# Mutating a nanobody against a bacterial DUF1844 protein

Target, a bacterial DUF1844 domain-containing protein (possibly just one domain): MEKHTTEPLDYPQVNFTNFVISLSTSALFQFGDFPEYEGGKAEKNLPAAKQTIDILDMLNEKTKGNLDQNEASLIQGVLYELKMRYVKEKV

Starting binder, a 118-residue nanobody: QVQLVQSGGGLVQAGGSLRLSCAASVRNAYILDWGWYRQAPGKQRELVADILYGIITRYADSGKGRFTISRDNAKNTVYLQMNRLKPEDTAVYYCHAIYYSSSFSSAWGQGTQVTVSS

Computed backbone of the complex, before any changes:
Amino acid sequence: MEKHTTEPLDYPQVNFTNFVISLSTSALFQFGDFPEYEGGKAEKNLPAAKQTIDILDMLNEKTKGNLDQNEASLIQGVLYELKMRYVKEKV
Amino acid sequence: QVQLVQSGGGLVQAGGSLRLSCAASVRNAYILDWGWYRQAPGKQRELVADILYGIITRYADSGKGRFTISRDNAKNTVYLQMNRLKPEDTAVYYCHAIYYSSSFSSAWGQGTQVTVSS
């Protein structure tokens, strides 16, 4: 039996949580946590990682007083982990 | 803690197809990346395909055009469809996830043997 239609794309829902997770993914990529294919060396881009962290920082500040407890805990937890990782990388 | 349970695999003739599945237990965790890796005898484990944040798919050259990674969010499951299989695709295939719970972590599936006979 031939399928003519493509399965629907199952993109993440648009919400604050998923946006924070997408930025966190970008930061980890910039830290080199997703190695290149075909034996390529994962390459760190610490300036880009810093910029992504700064974006998250700005987002946290701009949303103060407007997040539920889970949203606030998530962005604050992610920021802590990424900032600690950035400090570790600059040593 | 994310646990990954794989299914699928087995013996298939060259030119055949297999679909691998990997289901995640997800408890207060957000998955940043789903990946499929393989390890052939005498070789290092290599990334075959991944999905970054459920949007960006990437493929190793060895499987490009033949392999398709996909996912079902409702089932917390990732798939690898492998078509036009070749003997050099013989390997143990592992699913992998990078996730956030209270920290960034990763988990591996148990592995499944894929054997392609000529």
């Amino acid at each position: 039996m031939e399928k003519h239609t493509t399965e629907p794309l199952d993109y993440p829902q648009v919400n604050f949580t998923n946006f924070v997770i997408s930025l966190s993914t970008s930061a980890l990529f910039q830290f080199g946590d997703f190695p290149e294919y075909e034996g390529g060396k994962a390459e760190k881009n610490l300036p880009a990682a810093k910029q992504t962290i700064d974006i998250l920082d700005m987002l946290n500040e701009k949303t103060k007083g407007n997040l539920d407890q889970n949203e606030a805990s998530l962005i604050q937890g992610v920021l802590y982990e990424l900032k600690m990782r950035y400090v570790k990388e600059k040593v | 803690q994310v646990q990954l349970v794989q299914s699928g695999g087995g013996l298939v003739q060259a030119g055949g197809s297999l679909r691998l599945s990997c289901a995640a237990s997800v408890r207060n965790a957000y998955i940043l990346d789903w990946g499929w890796y393989r390890q052939a005898p005498g070789k290092q484990r290599e990334l075959v395909a991944d999905i970054l944040y459920g949007i960006i798919t990437r493929y190793a050259d060895s499987g490009k055009g033949r392999f398709t990674i996909s996912r079902d969010n409702a089932k917390n499951t990732v798939y690898l469809q492998m078509n036009r299989l070749k003997p050099e695709d013989t390997a143990v295939y592992y699913c992998h996830a990078i996730y956030y719970s209270s920290s960034f972590s990763s988990a591996w599936g148990q592995g499944t043997q894929v054997t392609v006979s000529s």

The target site has a helical face, including Ile21, Thr25, Leu28, Phe29, Leu74 and Val78, and loops bearing Asp10, Tyr11, Pro12, Phe34 and Tyr37. The nanobody meets it with its three binding loops, CDR1 to CDR3, and part of its framework. Numbering is sequential along each chain, not by an antibody scheme.

All structures and binding outcomes here come from a model, and none has been measured. Every mutation is in the binder, and each mutant is made from and compared with the baseline, the best design so far.

## Mutant 1

Q: In CDR2, Tyr53 touches target Pro12, Asn18, Ile21 and Ser22, hydrogen-bonding to the Asn18 backbone, while Arg58 lies against target Tyr37. Ser102 in CDR3 grazes target Glu81. What do Y53W, R58V and S102I do?

A: They are predicted to destabilize the complex greatly, so the baseline stays. No reliable structure emerges. Tryptophan may crowd the helix, or valine may cover Tyr37 poorly.

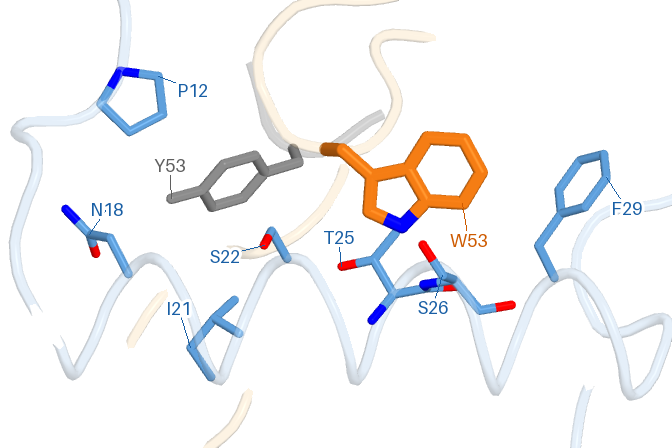
Y53W laid onto the baseline pose near target Pro12, Asn18 and Ile21, with the old side chain gray, the new one orange and target residues blue. Throughout, dashed lines are the polar contacts of just the one model drawn; only those that persist from model to model count as bonds in the text.

## Mutant 2

Q: Leu32 in CDR1 rests on target Ile21, Ser24, Thr25 and Leu28. In CDR3, Tyr100 covers target Leu74 and Val78, and Ser103 skims target Glu81. How do L32R, Y100W and S103L fare?

A: The mutant is predicted to bind far worse and is dropped. The model cannot place it with confidence. One plausible cause is arginine's charge on a largely nonpolar patch.

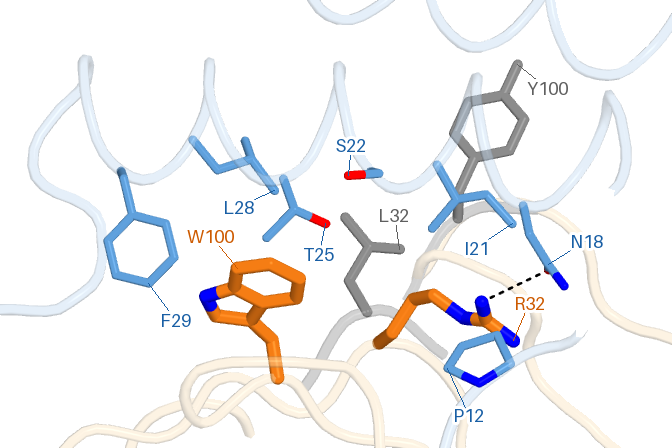
L32R and Y100W, shown with target Ile21, Thr25, Leu28 and Phe29.

## Mutant 3

Q: L32D replaces the leucine on target Ile21 and Leu28, and R58V replaces the arginine beside target Tyr37. What follows?

A: Far worse binding is predicted, and the baseline stands. There is no dependable pose to inspect. Burying aspartate would cost it its surrounding water, although R58V could also contribute.

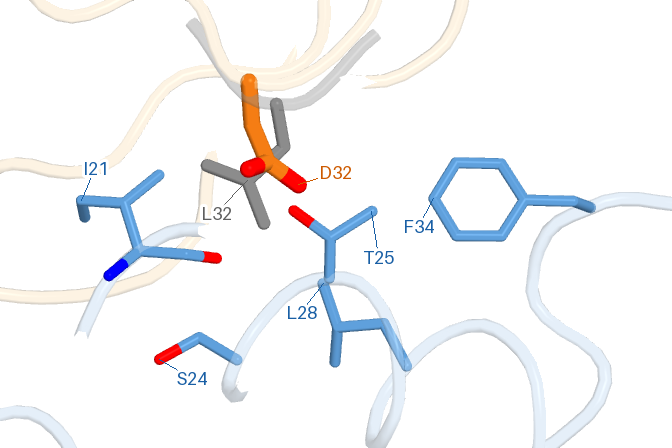
L32D laid onto the baseline pose, with target Ile21, Ser24, Thr25 and Leu28.

## Mutant 4

Q: Ile98 in CDR3 contacts target Phe34, while Ser102 hardly reaches target Glu81. What is the effect of I98F and S102N?

A: The pair is predicted to destabilize the complex severely and is not kept. Its contacts are uncertain. Aromatic rings can stack, but there may be no room for another beside Phe34 at this position.

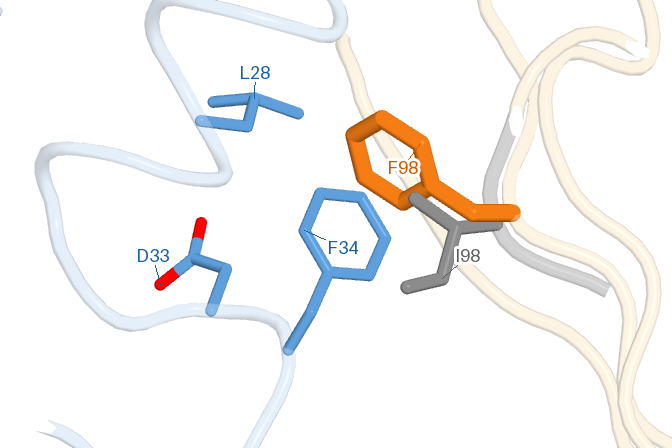
I98F laid onto the baseline pose, with target Leu28, Asp33 and Phe34.

## Mutant 5

Q: In CDR2, Asp50 hydrogen-bonds to target Tyr37 through both backbone and side chain, and Gly54 brushes target Tyr11 and Pro12. What happens with D50F and G54A?

A: This mutant is predicted to bind worse, leaving the baseline in place. Ala54 now meets target Pro12 and binder Leu52 reaches target Thr25, but Phe50 finds no lasting partner. Binder Arg58 and Arg71 lose hydrogen bonds to target Tyr37 and Asp10, respectively. The lost polar contacts probably outweigh the added packing.

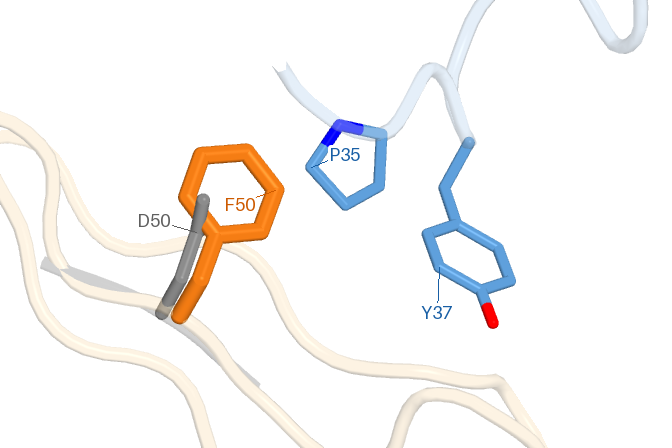
D50F, shown with target Pro35 and Tyr37.

## Mutant 6

Q: In CDR1, Tyr30 touches target Thr17, Ile21 and Leu74, and Asp33 touches target Phe34. Phe104 in CDR3 sits among target Ser24, Leu28, Val78, Glu81 and Leu82. What comes of Y30V, D33E and F104M?

A: They are predicted to destabilize the complex greatly and are discarded. No convincing bound arrangement appears. Removing two rings that each bridge target helices is a likely cause.

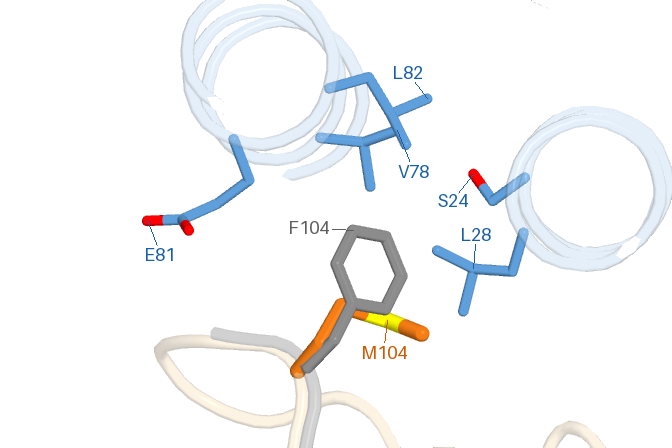
F104M laid onto the baseline pose, with target Leu28, Val78 and Leu82.

## Mutant 7

Q: Leu32 lies on the helix bearing target Ile21, Arg58 adjoins target Tyr37, and Ser103 just reaches target Glu81. How do L32F, R58M and S103F compare with the baseline?

A: The prediction is far worse binding, so none is retained. The pose is unresolved. Phenylalanine keeps position 32 nonpolar but may be too bulky, though either accompanying mutation could be responsible.

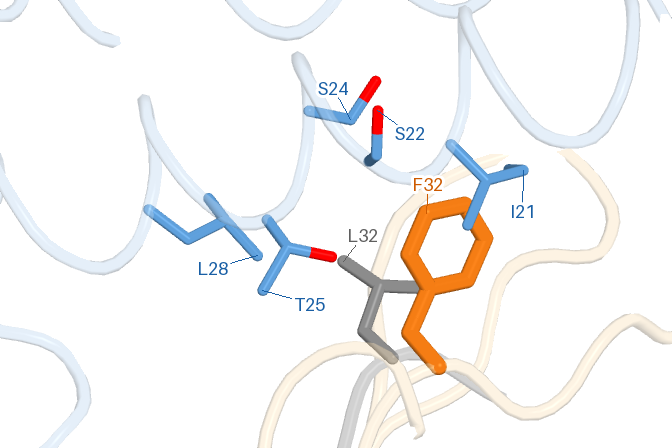
L32F laid onto the baseline pose, with target Ile21, Thr25 and Leu28.

## Mutant 8

Q: Ala29 in CDR1 and Ser105 in CDR3 have no consistent target contact, while binder Asp33 meets target Phe34. What do A29I, D33P and S105G do?

A: Together they are predicted to destabilize the complex sharply, and the baseline holds. No trustworthy contacts are available to explain this. Proline restricts a backbone and glycine loosens it, so the loops may change shape.

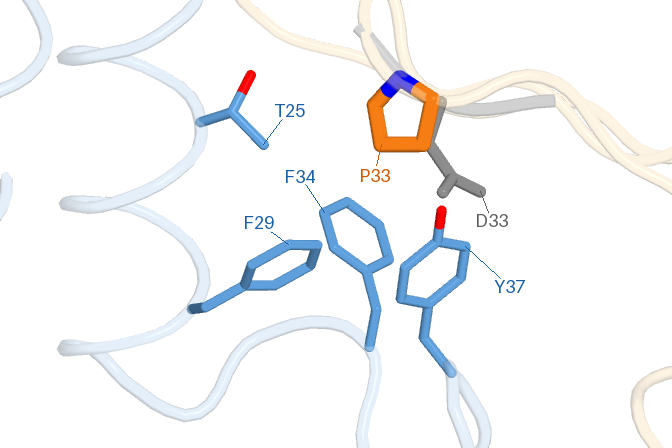
D33P, shown with target Thr25, Phe29, Phe34 and Tyr37.

## Mutant 9

Q: Asn28 in CDR1 has no regular target partner, binder Asp33 touches target Phe34, and Tyr53 hydrogen-bonds to the backbone of target Asn18. What results from N28D, D33Y and Y53F?

A: The mutant is predicted to bind far better, and all three mutations enter the baseline. Tyr33 covers target Pro35 as well as Phe34. Phe53 shifts to target Thr25, Ser26 and Phe29, while Asp28 stays out of steady contact.

Elsewhere, binder Asp72 is no longer close to the like charge of target Asp10, binder Asn73 loses its backbone hydrogen bond to that residue, and binder Leu52 leaves target Phe29. Better ring packing and less repulsion may explain the gain, but no single mutation can take the credit.

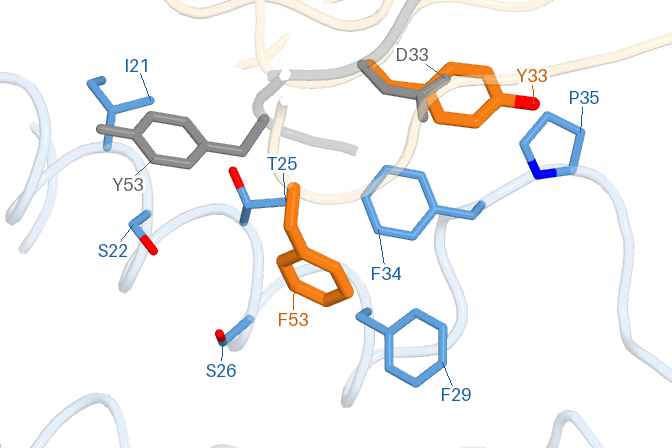
Y53F and D33Y, shown with target Thr25, Ser26, Phe29, Phe34 and Pro35.

## Mutant 10

Q: Leu32 now touches target Ile21 and Thr25, Phe53 touches target Thr25, Ser26 and Phe29, and Tyr100 touches target Leu74, Gly77 and Val78. What about L32Y, F53L and Y100L?

A: These are predicted to destabilize the complex heavily and are set aside. The model settles on no clear pose. Tyrosine may overfill position 32, while the leucines may cover less of the helices than the rings do.

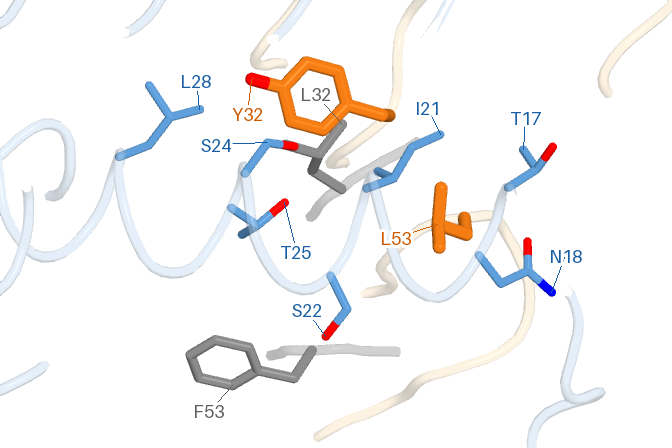
L32Y and F53L, shown with target Ile21, Ser22, Thr25 and Leu28.

## Mutant 11

Q: Tyr30 spans target Thr17, Ile21 and Leu74, whereas Ser103 only grazes target Glu81. How do Y30G and S103A fare?

A: Binding is predicted to be far worse, and the baseline remains. The binder's placement is uncertain. Losing the Tyr30 ring seems the likelier cause, since glycine both removes packing and makes the loop more flexible.

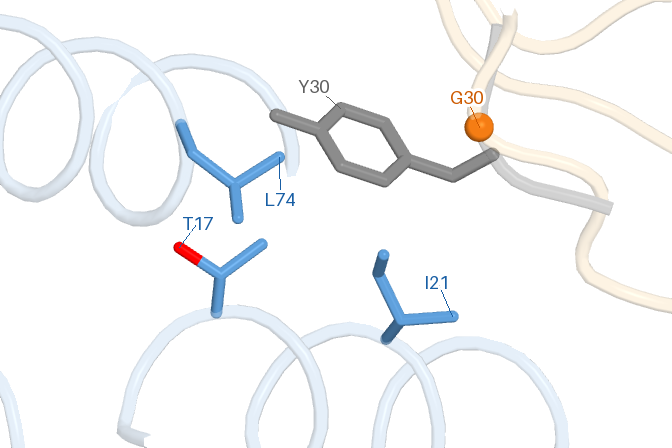
Y30G, shown with target Thr17, Ile21 and Leu74.

## Mutant 12

Q: L32G removes the side chain resting on target Ile21 and Thr25, and S103I enlarges the one skimming target Glu81. What is the net effect?

A: The mutant is predicted to bind worse and is not carried forward. Gly32 scarcely reaches the helix, while Ile103 lies against Glu81. Binder Leu52, Phe53 and Arg71 gain contacts with target Phe29, Ser22 and Asp10, respectively. However, Tyr33 loses target Pro35 and Phe104 loses target Leu82. The gains apparently cannot replace the lost nonpolar packing.

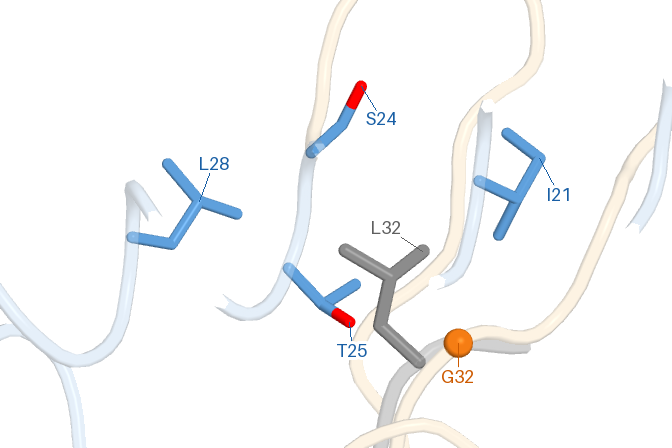
L32G, shown with target Ile21, Ser24, Thr25 and Leu28.

## Mutant 13

Q: Ile55 in CDR2 contacts target Tyr11, and Phe104's neighbors include target Leu28, Val78 and Leu82. What do I55V and F104Y do?

A: They are predicted to destabilize the complex greatly, so the baseline is unchanged. Although both are conservative substitutions, no reliable pose results. The added hydroxyl may fit poorly among nonpolar side chains, and valine may give up packing on Tyr11.

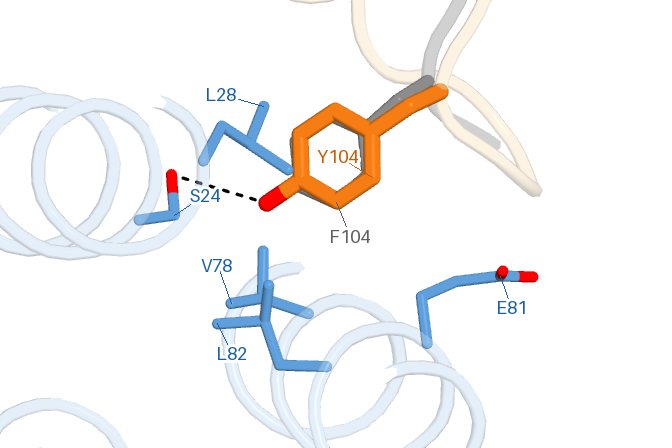
F104Y, shown with target Leu28, Val78, Glu81 and Leu82.

## Mutant 14

Q: Ser102 brushes target Glu81, and Phe104 presses against that residue and the nonpolar ones nearby. What happens with S102T and F104E?

A: Much worse binding is predicted, and neither is kept. The bound geometry is unclear. Glutamate would probably bury a charge in a hydrophobic site while also repelling Glu81.

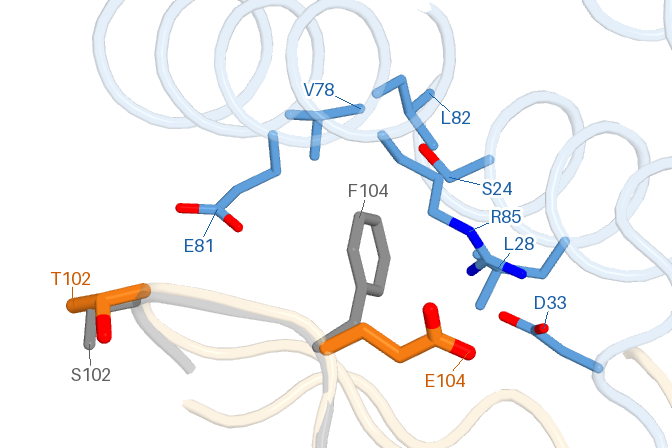
F104E and S102T laid onto the baseline pose, with target Leu28, Val78, Glu81 and Arg85.

## Mutant 15

Q: Tyr33 covers target Phe34 and Pro35, His96 in CDR3 has no persistent target contact, and Phe104 bridges target Leu28 and Val78. What follows from Y33M, H96M and F104E?

A: This combination is predicted to destabilize the complex severely and is dropped. It cannot be positioned confidently. The charge at position 104 is again a suspect, possibly compounded by losing the ring at 33.

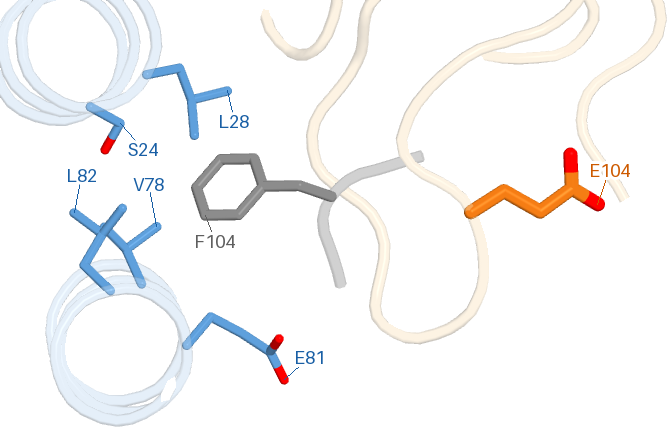
F104E laid onto the baseline pose, with target Ser24, Leu28, Val78, Glu81 and Leu82.

## Mutant 16

Q: Gly54 lightly touches target Asp10 and Pro12, as Ser102 does target Glu81. How do G54D and S102G fare?

A: They are predicted to stabilize the complex, and both join the baseline. Asp54 rests against Pro12, Gly102 still only grazes Glu81, and binder Phe53 loses target Phe29. Added packing or a more relaxed CDR3 may help, but the contacts do not clearly explain the gain.

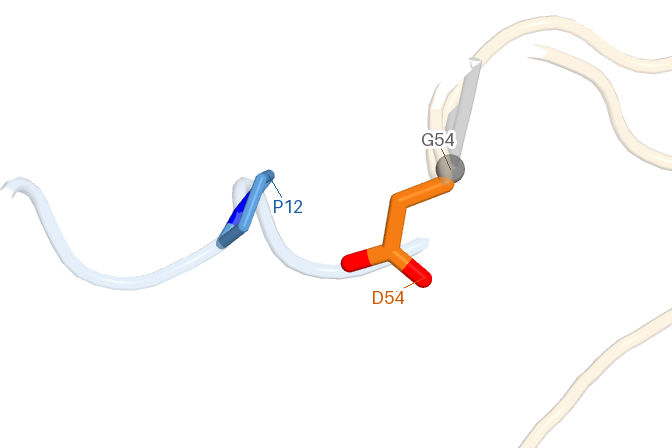
G54D, shown with target Pro12.

## The final design

Mutant 16 is the best overall. It carries N28D, D33Y, Y53F, G54D and S102G and is predicted to bind far better than the start, with a confidently modelled interface.

Final sequence: QVQLVQSGGGLVQAGGSLRLSCAASVRDAYILYWGWYRQAPGKQRELVADILFDIITRYADSGKGRFTISRDNAKNTVYLQMNRLKPEDTAVYYCHAIYYSGSFSSAWGQGTQVTVSS

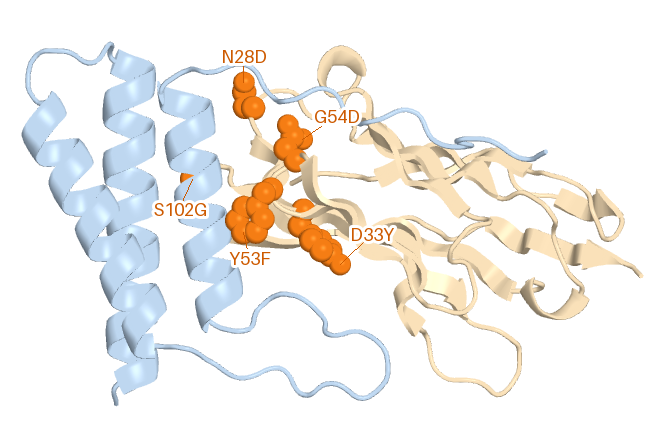
The whole final complex, with the target pale blue, the binder pale orange and side chains that differ from the start as orange spheres.

## What this target wants from a binder

Because mutations always come in groups here, preferences at single positions are inferences. On the helical face, the predictions favor closely fitted aromatic and nonpolar side chains: binder Tyr30 and Leu32 around target Ile21, Phe53 on target Thr25 and Ser26, Tyr100 on target Leu74 and Val78, and Phe104 among target Leu28, Val78 and Leu82.

On the target's loops, they favor binder Tyr33 and Ile98 against target Phe34, with Asp50 and Arg58 hydrogen-bonding to target Tyr37. At the rim, binder Asp54 and Gly102 are favored as a pair.

The predictions argue against charge, extra bulk or glycine at binder position 32, a ring at 50 or 98, and removing the rings at 30 and 33. They also disfavor replacing Phe104 with methionine, glutamate or even tyrosine. Added hydrophobic bulk is not enough: the favored designs appear to match the shape of the helical face while keeping the hydrogen bonds to target Tyr37.